# Fitting a helical minibinder to a Tll0287-like domain

The site on this Tll0287-like domain-containing protein from Gammaproteobacteria posed a mixed chemical problem. Nonpolar helical surface lay beside arginines, lysines and loops, so a binder had to cover greasy side chains while accommodating polar groups that are costly to take out of water. Every structure and binding verdict here came from prediction, not measurement.

Target sequence: MRLVSFALLAALSGSTLAAPDLQKLSAEGAALIPPFQQHLLDTVKSALQDGGPAQAVAACQSLAPQIAAQHSAAPWQVGRTALKVRNPDNVPDAWERRVLEQFAARIAAGEPVAEVRHAEVVDGEFRLMKAIPTGEPCLACHGSAIKPELAAVIDQRYPADQARGFALGELRGAFSLRRPLDAQ

Starting minibinder, 92 residues: QTNEEILKDILVDLFEKMVFIMLNHEIDFEDAVFFGLYDYLDVLEADDPSEAFDELFEKHEELKANHPSLADVYDQMLEVLQEMKDEWEASQ

Here is the predicted structure of the unmutated complex.
């Protein structure tokens, strides 16, 4: 009995209590976002140059999941999610939905969207979400109205599009990143 | 290379720079791409790059005036427009 109790204390104090550095993991996860976005931009630019605006929209729709998969090299998974999705592949899981709802509430309470993030250990995984602000009224412009040819391409490729009517500075969605805590 | 090809090459480079500015301000990727495509489509039929730049300057100055919370985004876009316009004019 005494040897079993001592061994259990040593295991708990030596290995299982070495908490992950959540700030370092958050910084590691956040550093994955710029290369992922640059790759997306390069792909869409090439499509625009080769085949014009219709090919650029098609590249956004069809290649973005493949590029997310390429940047999800072990141990990390990188993606995007939103409460109102344009791409149905970005529909949140139950945990992501709860975090997005908390983000929306924090923003409604006046927290700057650019500062809104959440890191949590869930079922042995480190998960990070970082809010994405909308430029919808401003950058997508109601006043510039979606050009009919571009609107037709969006409607054809995103028939379940819910990602319209966001207010300026509203929560557009989030980056959603995760990795196993016991991965190297 | 035709004048049309020269204009399109300039407009593709401008598209990349505009989207990059928006991504640096953490704007959603698809929203940034659609904004950049609107700029491209607005001036695709311009007579030359100088006319395209003038039209985009007017558009972005109006957007800045109407959306002061995004003034930093539009200031960077106007700066890029000026740099590219100056480069084009120097090459003529």
């Amino acid at each position: 009995m005494r040897l079993v109790s001592f061994a259990l204390l040593a295991a708990l104090s030596g290995s299982t209590l070495a908490a992950p550095d959540l700030q370092k993991l958050s910084a590691e996860g956040a550093a994955l976002i710029p290369p992922f976005q640059q790759h997306l931009l390069d792909t869409v630019k090439s499509a625009l140059q080769d085949g014009g605006p219709a090919q650029a929209v098609a590249a956004c729709q069809s290649l973005a999941p493949q590029i997310a998969a390429q940047h999800s090299a072990a141990p990390w998974q990188v993606g995007r999610t939103a409460l109102k999705v344009r791409n149905p592949d970005n529909v949140p899981d139950a945990w992501e939905r709860r975090v997005l709802e908390q983000f929306a509430a924090r923003i409604a309470a006046g927290e700057p969207v650019a500062e809104v993030r959440h890191a949590e250990v869930v079922d042995g995984e480190f998960r990070l979400m970082k809010a994405i602000p909308t430029g919808e009224p401003c950058l997508a412009c109601h006043g510039s109205a979606i050009k009919p040819e571009l609107a037709a391409v969006i409607d054809q490729r995103y028939p379940a599009d819910q990602a319209r009517g966001f207010a300026l500075g509203e929560l557009r969605g989030a980056f959603s990143l995760r990795r196993p805590l016991d991965a190297q | 290379q035709t004048n049309e090809e020269i204009l399109k090459d300039i407009l593709v480079d401008l598209f990349e720079k505009m989207v990059f500015i928006m991504l640096n301000h953490e704007i959603d990727f698809e929203d940034a791409v659609f904004f950049g495509l609107y700029d491209y489509l607005d001036v695709l039929e311009a007579d030359d790059p100088s006319e395209a730049f003038d039209e985009l300057f007017e558009k972005h100055e109006e957007l800045k005036a109407n959306h002061p919370s995004l003034a930093d985004v539009y200031d960077q876009m106007l700066e890029v427009l000026q740099e590219m316009k100056d480069e084009w004019e120097a090459s003529q």

In the starting model, binder helices 1 and 2 lay against target Leu41, Val44 and Leu48. Acidic residues in the connecting loop and helix 2 met target Arg80, Arg86, Lys130, Lys147 and Arg172. Each variant was made from the best design so far, called the working design, and compared with it.

## The paired helices and their connecting loop

Design 1 carried V19L/D28V/Y74D, and what these edits did, basically, was reduce predicted binding severely. Binder Val19 had rested on target Leu41, binder Asp28 had formed salt bridges with target Arg80 and Arg172, and Tyr74 in binder helix 4 had made no steady contact. The variant could not be placed reliably on the target. Lost charge pairing, crowding or a disturbed fold were all plausible, but no single edit could be blamed. The starting sequence remained the working design.

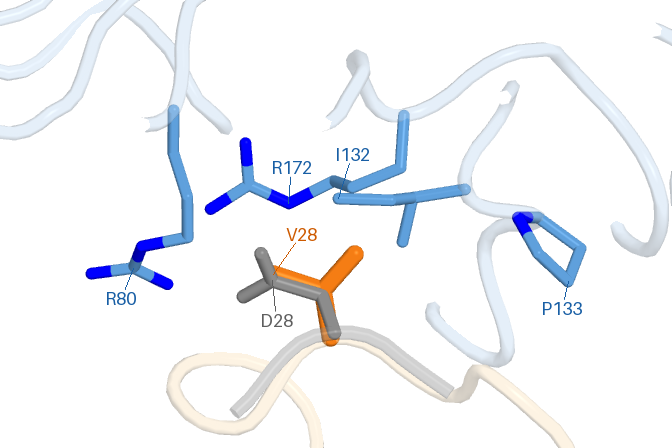
D28V laid onto the earlier pose, with the old side chain gray, the new one orange, and target Arg80, Ile132, Pro133 and Arg172 blue. These views use one predicted model apiece and draw its polar contacts as dashes; the description keeps to bonds found in a majority of the models.

With E16M, design 2 likely ranked alongside the working design in predicted binding. Glu16 in binder helix 1 had paired with target Lys45 while sitting near the like charge of target Asp42. Methionine kept the packing against target Leu41 and Lys45 but gave up both the attraction and the repulsion, which may have roughly cancelled. The edit was not kept.

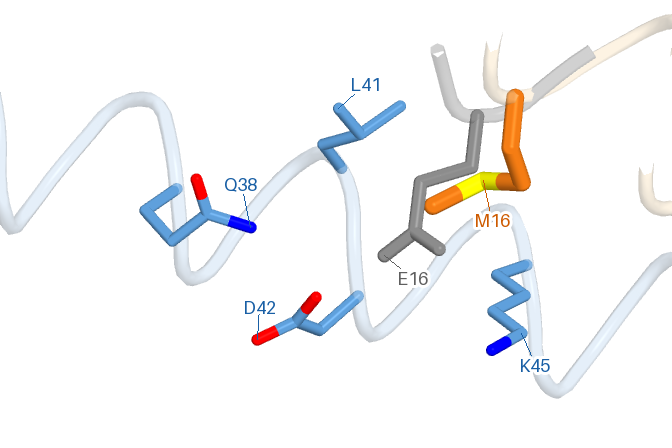
E16M beside target Gln38, Leu41, Asp42 and Lys45.

In design 3, the E30D/F35P/L70F change hurt predicted binding badly. Binder Glu30 had hydrogen-bonded to target Tyr158, binder Phe35 had grazed target Ala140, and binder Leu70 had lacked a steady partner. No dependable bound arrangement emerged afterward. Proline within helix 2 was a reasonable suspect because it interrupts backbone hydrogen bonding, although its effect was not isolated. All three edits were dropped.

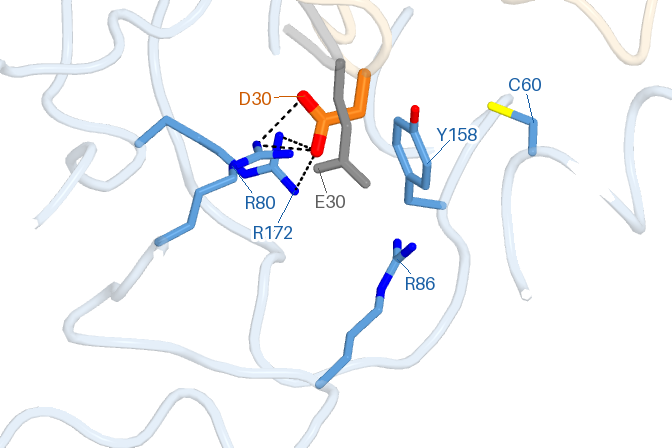
E30D among target Cys60, Arg80, Arg86, Tyr158 and Arg172.

V19A, in design 4, seemed to diminish modelled affinity greatly. Alanine in binder helix 1 still touched target Leu41, as valine had, but binder Phe20 lost that same leucine and binder Asp28 lost its salt bridge to target Arg172. A few contacts appeared elsewhere. The smaller side chain may have let the binder settle differently, though the local contact alone did not explain so large a loss. Val19 stayed.

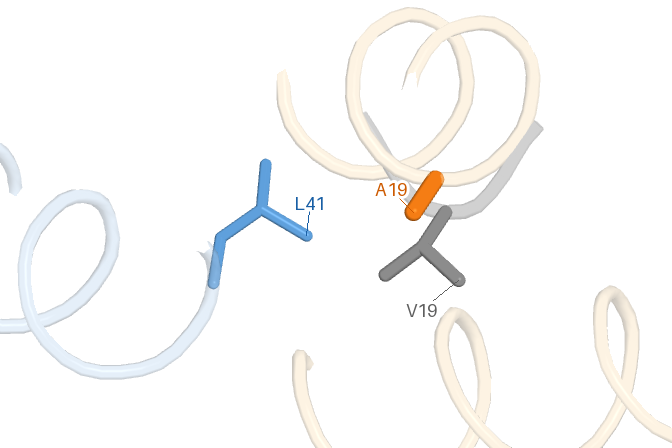
V19A against target Leu41.

According to the prediction, V33L made design 5 worse at holding the target. Val33 in binder helix 2 had fitted against both target Val44 and Cys60. Leucine kept only Cys60, and binder Phe20 came away from target Leu41. Since valine and leucine are both nonpolar, shape was the likelier issue, with the longer side chain fitting this space less well. Valine was retained.

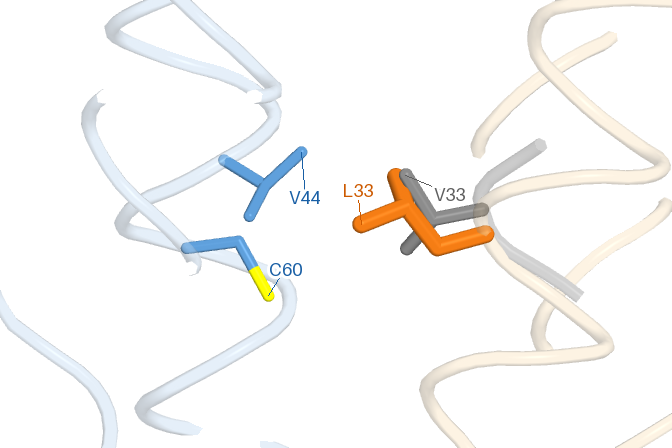
V33L beside target Val44 and Cys60.

## Along helix 2

In design 6, Y38N made predicted binding stronger. Binder Tyr38 had lain against target Ile146, Lys147 and Leu150. Asparagine still touched Lys147 and added hydrogen bonds to the backbone of target Ala145 and Lys147. A loop can leave its peptide groups available to a partner, and a short amide apparently suited this one better than a large ring did. Y38N entered the working design.

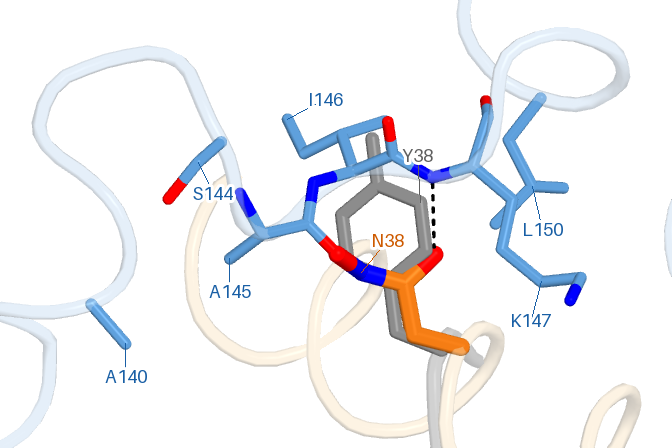
Y38N near target Ala145, Ile146, Lys147 and Leu150.

What L37P did in design 7 was sharply reduce expected binding. Binder Leu37 had occupied a nonpolar patch formed by target Leu48, Pro53, Ala56 and Leu150. With proline there, the model gave no trustworthy placement of the binder. The edit probably both removed the packing and distorted helix 2, and it was discarded.

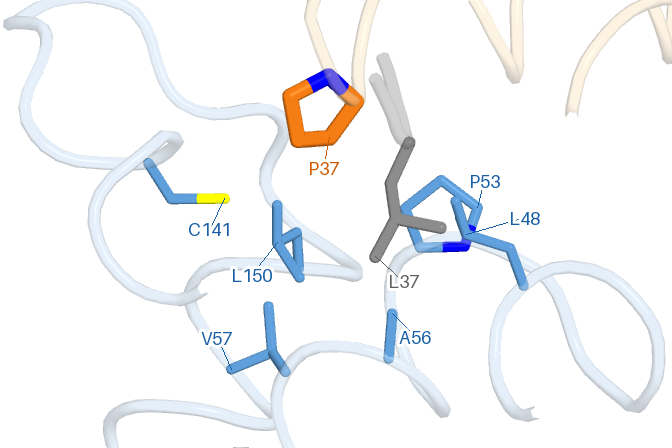
L37P with target Leu48, Pro53, Ala56 and Leu150 around it.

## The acidic side chains and the interface rim

With D28E, design 8 was predicted to rank about level with the working design as a binder. Glutamate in the binder loop preserved aspartate's salt bridges to target Arg80 and Arg172 and also reached target Ile132. The position evidently had room for another methylene group, but the added contact brought no clear benefit, so Asp28 stayed.

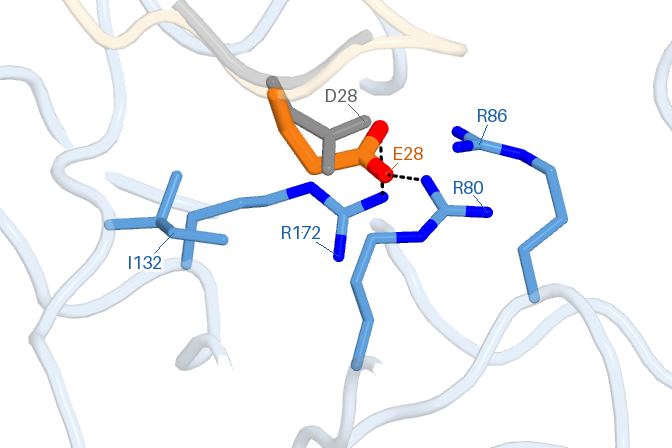
D28E near target Arg80, Arg86, Ile132 and Arg172.

The L63D change in design 9 was roughly neutral for computed binding. Leu63 in binder helix 3 had no consistent contact with the target, whereas aspartate came near the like charge of target Glu136. Water may have screened that repulsion at the edge of the interface. The edit was not carried forward.

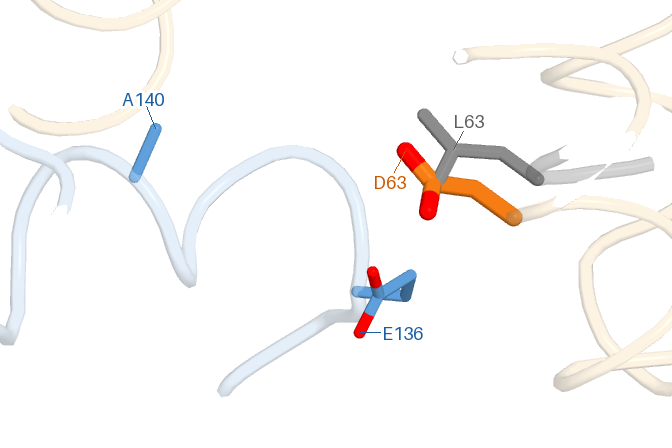
L63D near target Glu136 and Ala140.

E45D, in design 10, seemed to enhance predicted affinity. Glu45 in binder helix 2 had been close to target Glu149, and the shorter aspartate made no steady contact in this model. Elsewhere, binder Lys8 gained a hydrogen bond to the backbone of target Gln49, and binder Glu26 met target Pro133. Eased repulsion was one possible reason, but an uncertain one, since Asp45 also approached Glu149 in other models. E45D joined Y38N in the working design.

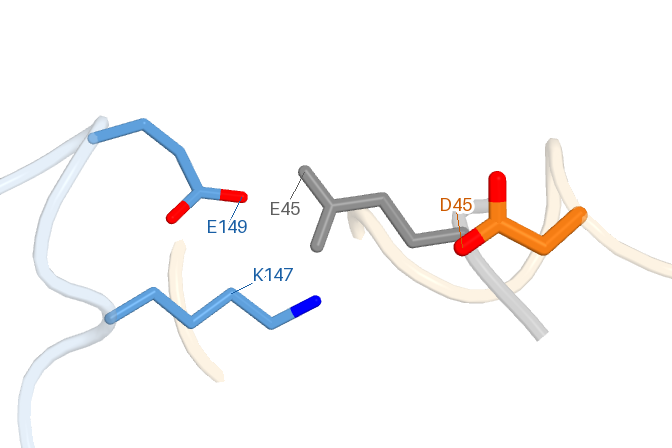
E45D beside target Lys147 and Glu149.

According to the prediction, E30G left design 11 far worse at holding the target. In the working design, binder Glu30 had touched target Cys60, paired with target Arg86 and hydrogen-bonded to target Tyr158. Glycine made none of these contacts. It presumably left the target's polar groups without a partner and may also have loosened the start of helix 2. Glu30 was retained.

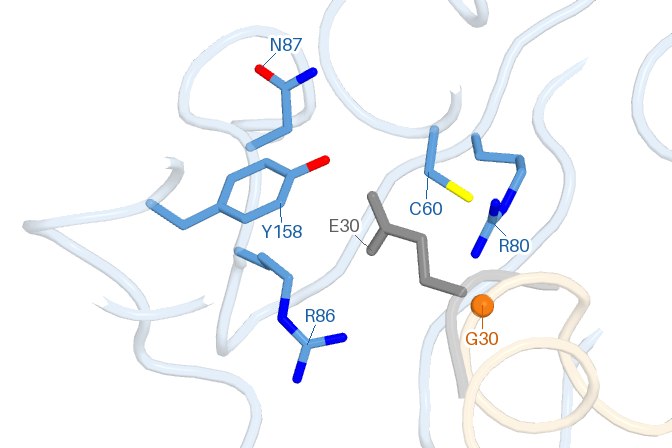
E30G among target Cys60, Arg80, Arg86 and Tyr158.

In design 12, L70S made modelled binding weaker. Leu70, in a binder loop, had by this stage settled against target Glu136 and Pro137. Serine touched only Glu136, and binder Asp31 also lost contact with target Pro137. Uncovering the nonpolar proline ring was a plausible cost. The working design was unchanged.

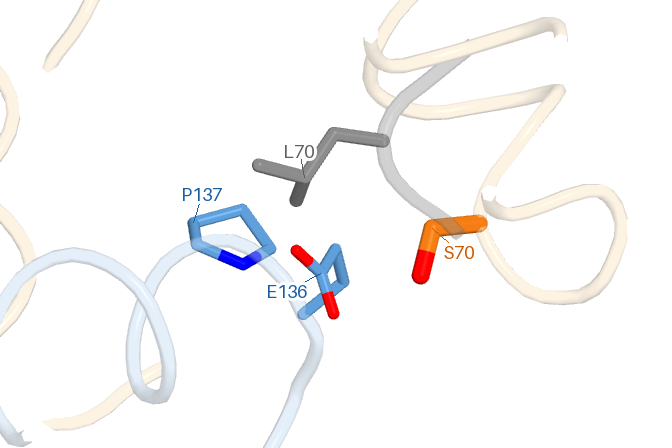
L70S beside target Glu136 and Pro137.

What D31E did in design 13 was cut predicted binding steeply. Asp31 in binder helix 2 had bridged target Arg86 and Arg172 while touching target Pro137 and Cys138. Glutamate engaged only Arg172. The charge was the same, which suggested that aspartate's shorter reach was what placed the carboxylate where both arginines could use it. Asp31 stayed.

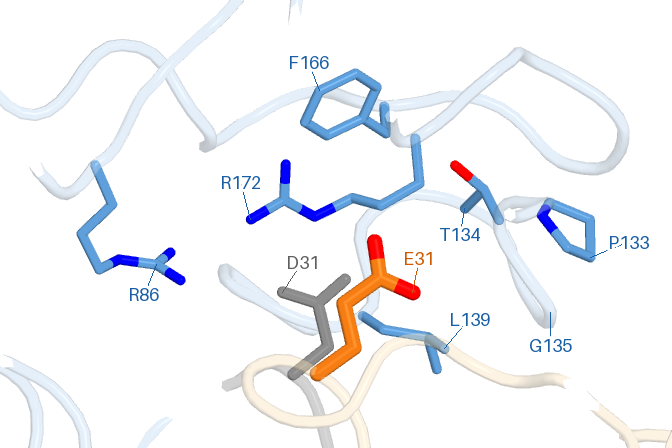
D31E near target Arg86, Pro133, Gly135 and Arg172.

## Around the target's arginines and adjoining loops

With F20W/E26P/D31E, design 14 likely ranked below the working design in computed binding. Binder Trp20 lay against target Gln38 and Leu41, which phenylalanine had only brushed. Binder Pro26 kept contact with target Pro133 but gave up the salt bridge to target Lys130. Binder Glu31 again held just one target arginine, this time Arg86. The loss was smaller than with D31E alone, so the other two edits may have compensated in part, though their shares could not be separated. None was kept.

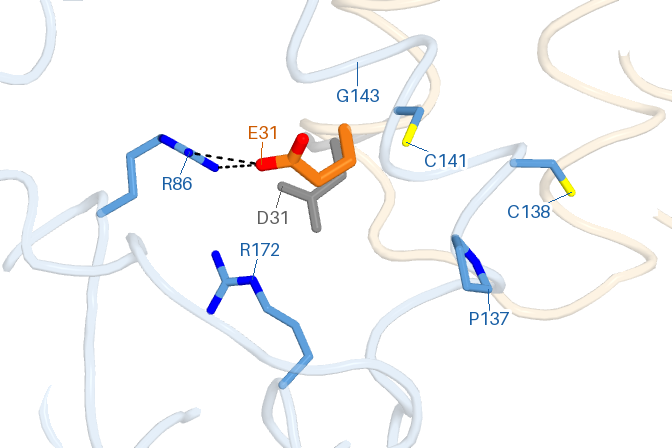
D31E with target Arg86, Pro137, Cys138 and Arg172.

In design 15, the D28W/L70S/V73M change helped predicted binding. Binder Trp28 traded aspartate's salt bridges for packing against target Arg80, Ile132, Arg172 and Gly173, a reasonable exchange because an indole can lie along arginine side chains. Binder Ser70 hydrogen-bonded to target Glu136 in place of leucine's packing on Glu136 and Pro137. Met73 in binder helix 4 reached that proline, where valine had made no steady contact, and binder Met22 now touched it too.

L70S had been unfavorable alone, so the gain probably depended on D28W, V73M or the combination. The methionines may have covered the surface that Leu70 vacated. All three edits passed into the working design.

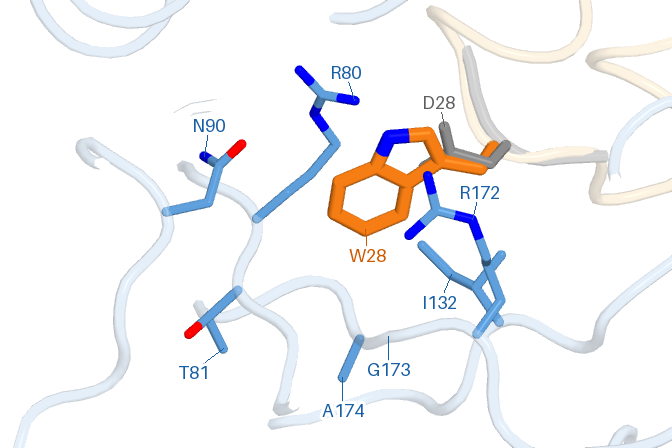
D28W among target Arg80, Ile132, Arg172 and Gly173.

I27E/W28L/D45E, in design 16, seemed to diminish expected affinity greatly. Binder Glu27 kept isoleucine's contact with target Pro137 but lost target Gly135. Binder Leu28 still met target Ile132 and Arg172 but no longer covered Arg80 or Gly173. At binder position 45, either acid paired with target Lys147 and lay near target Glu149. Thinner packing by the loop, together with its new charge, offered a possible explanation, but the edits were not separated. The set was dropped.

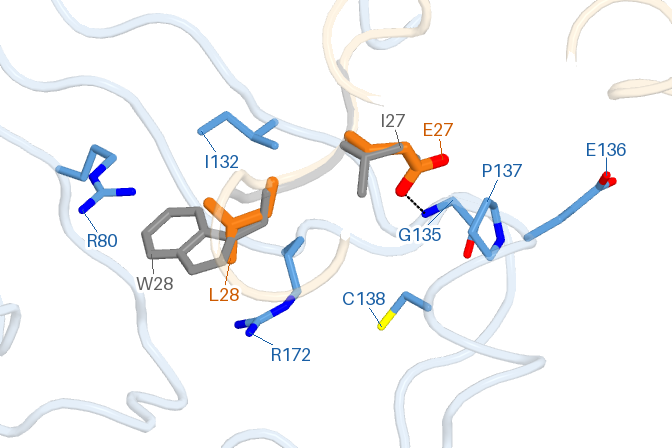
W28L and I27E near target Arg80, Ile132, Gly135, Pro137 and Arg172.

According to the prediction, N38F made design 17 worse at holding the target. Binder Phe38 rested on target Cys141 and Leu150 but could not make asparagine's hydrogen bonds to the backbone of target Ala145 and Lys147. As with the original tyrosine, aromatic packing appeared to be worth less here than pairing with the loop backbone. Asn38 was retained.

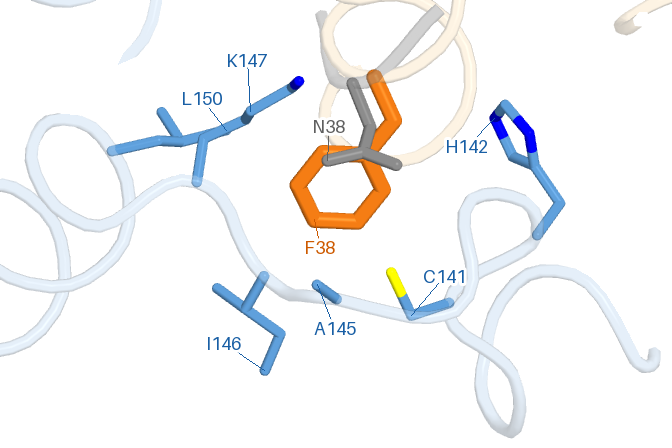
N38F beside target Cys141, Ala145, Lys147 and Leu150.

## The whole interface

Design 15 was the best overall. It differed from the start by D28W/Y38N/E45D/L70S/V73M and ranked far above it in predicted binding, with a confidently modelled interface.

Final sequence: QTNEEILKDILVDLFEKMVFIMLNHEIWFEDAVFFGLNDYLDVLDADDPSEAFDELFEKHEELKANHPSSADMYDQMLEVLQEMKDEWEASQ

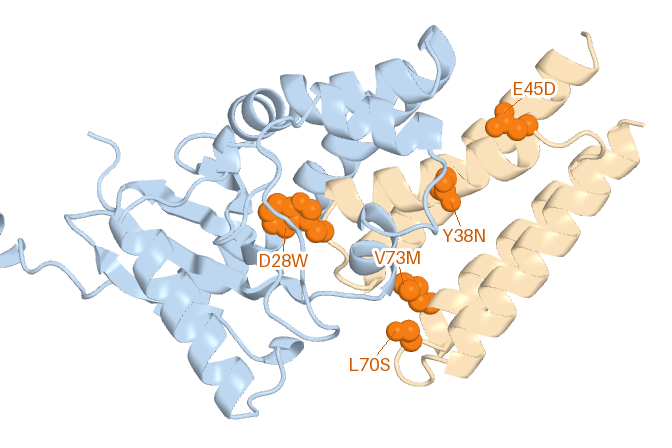
The final complex, with the target pale blue, the binder pale orange, and the side chains that differ from the start as orange spheres.

The predictions favored a closely fitted nonpolar face on two intact helices. Binder Phe15, Val19, Phe29, Val33, Phe34 and Leu37 covered the target's helical surface around Leu41, Val44, Leu48 and Val57. Size appeared to matter in both directions, since valine did better than alanine at position 19 and better than leucine at position 33.

Around that face, they favored polar groups with the appropriate reach: binder Glu30 near the target's arginines, a short Asp31 between target Arg86 and Arg172, and Asn38 against the backbone of target Ala145 and Lys147. Aspartate was preferred to glutamate at binder position 45, for less certain reasons. Binder position 28 accepted either acid, while the best design placed a broad tryptophan there, along with Ser70 and Met73 facing target Glu136 and Pro137. Those three were supported only as a set.

The predictions argued against removing the side chain at binder position 30, lengthening the acid at 31, placing an aromatic ring at 38, shrinking Leu70 to serine on its own, or putting proline inside helix 2.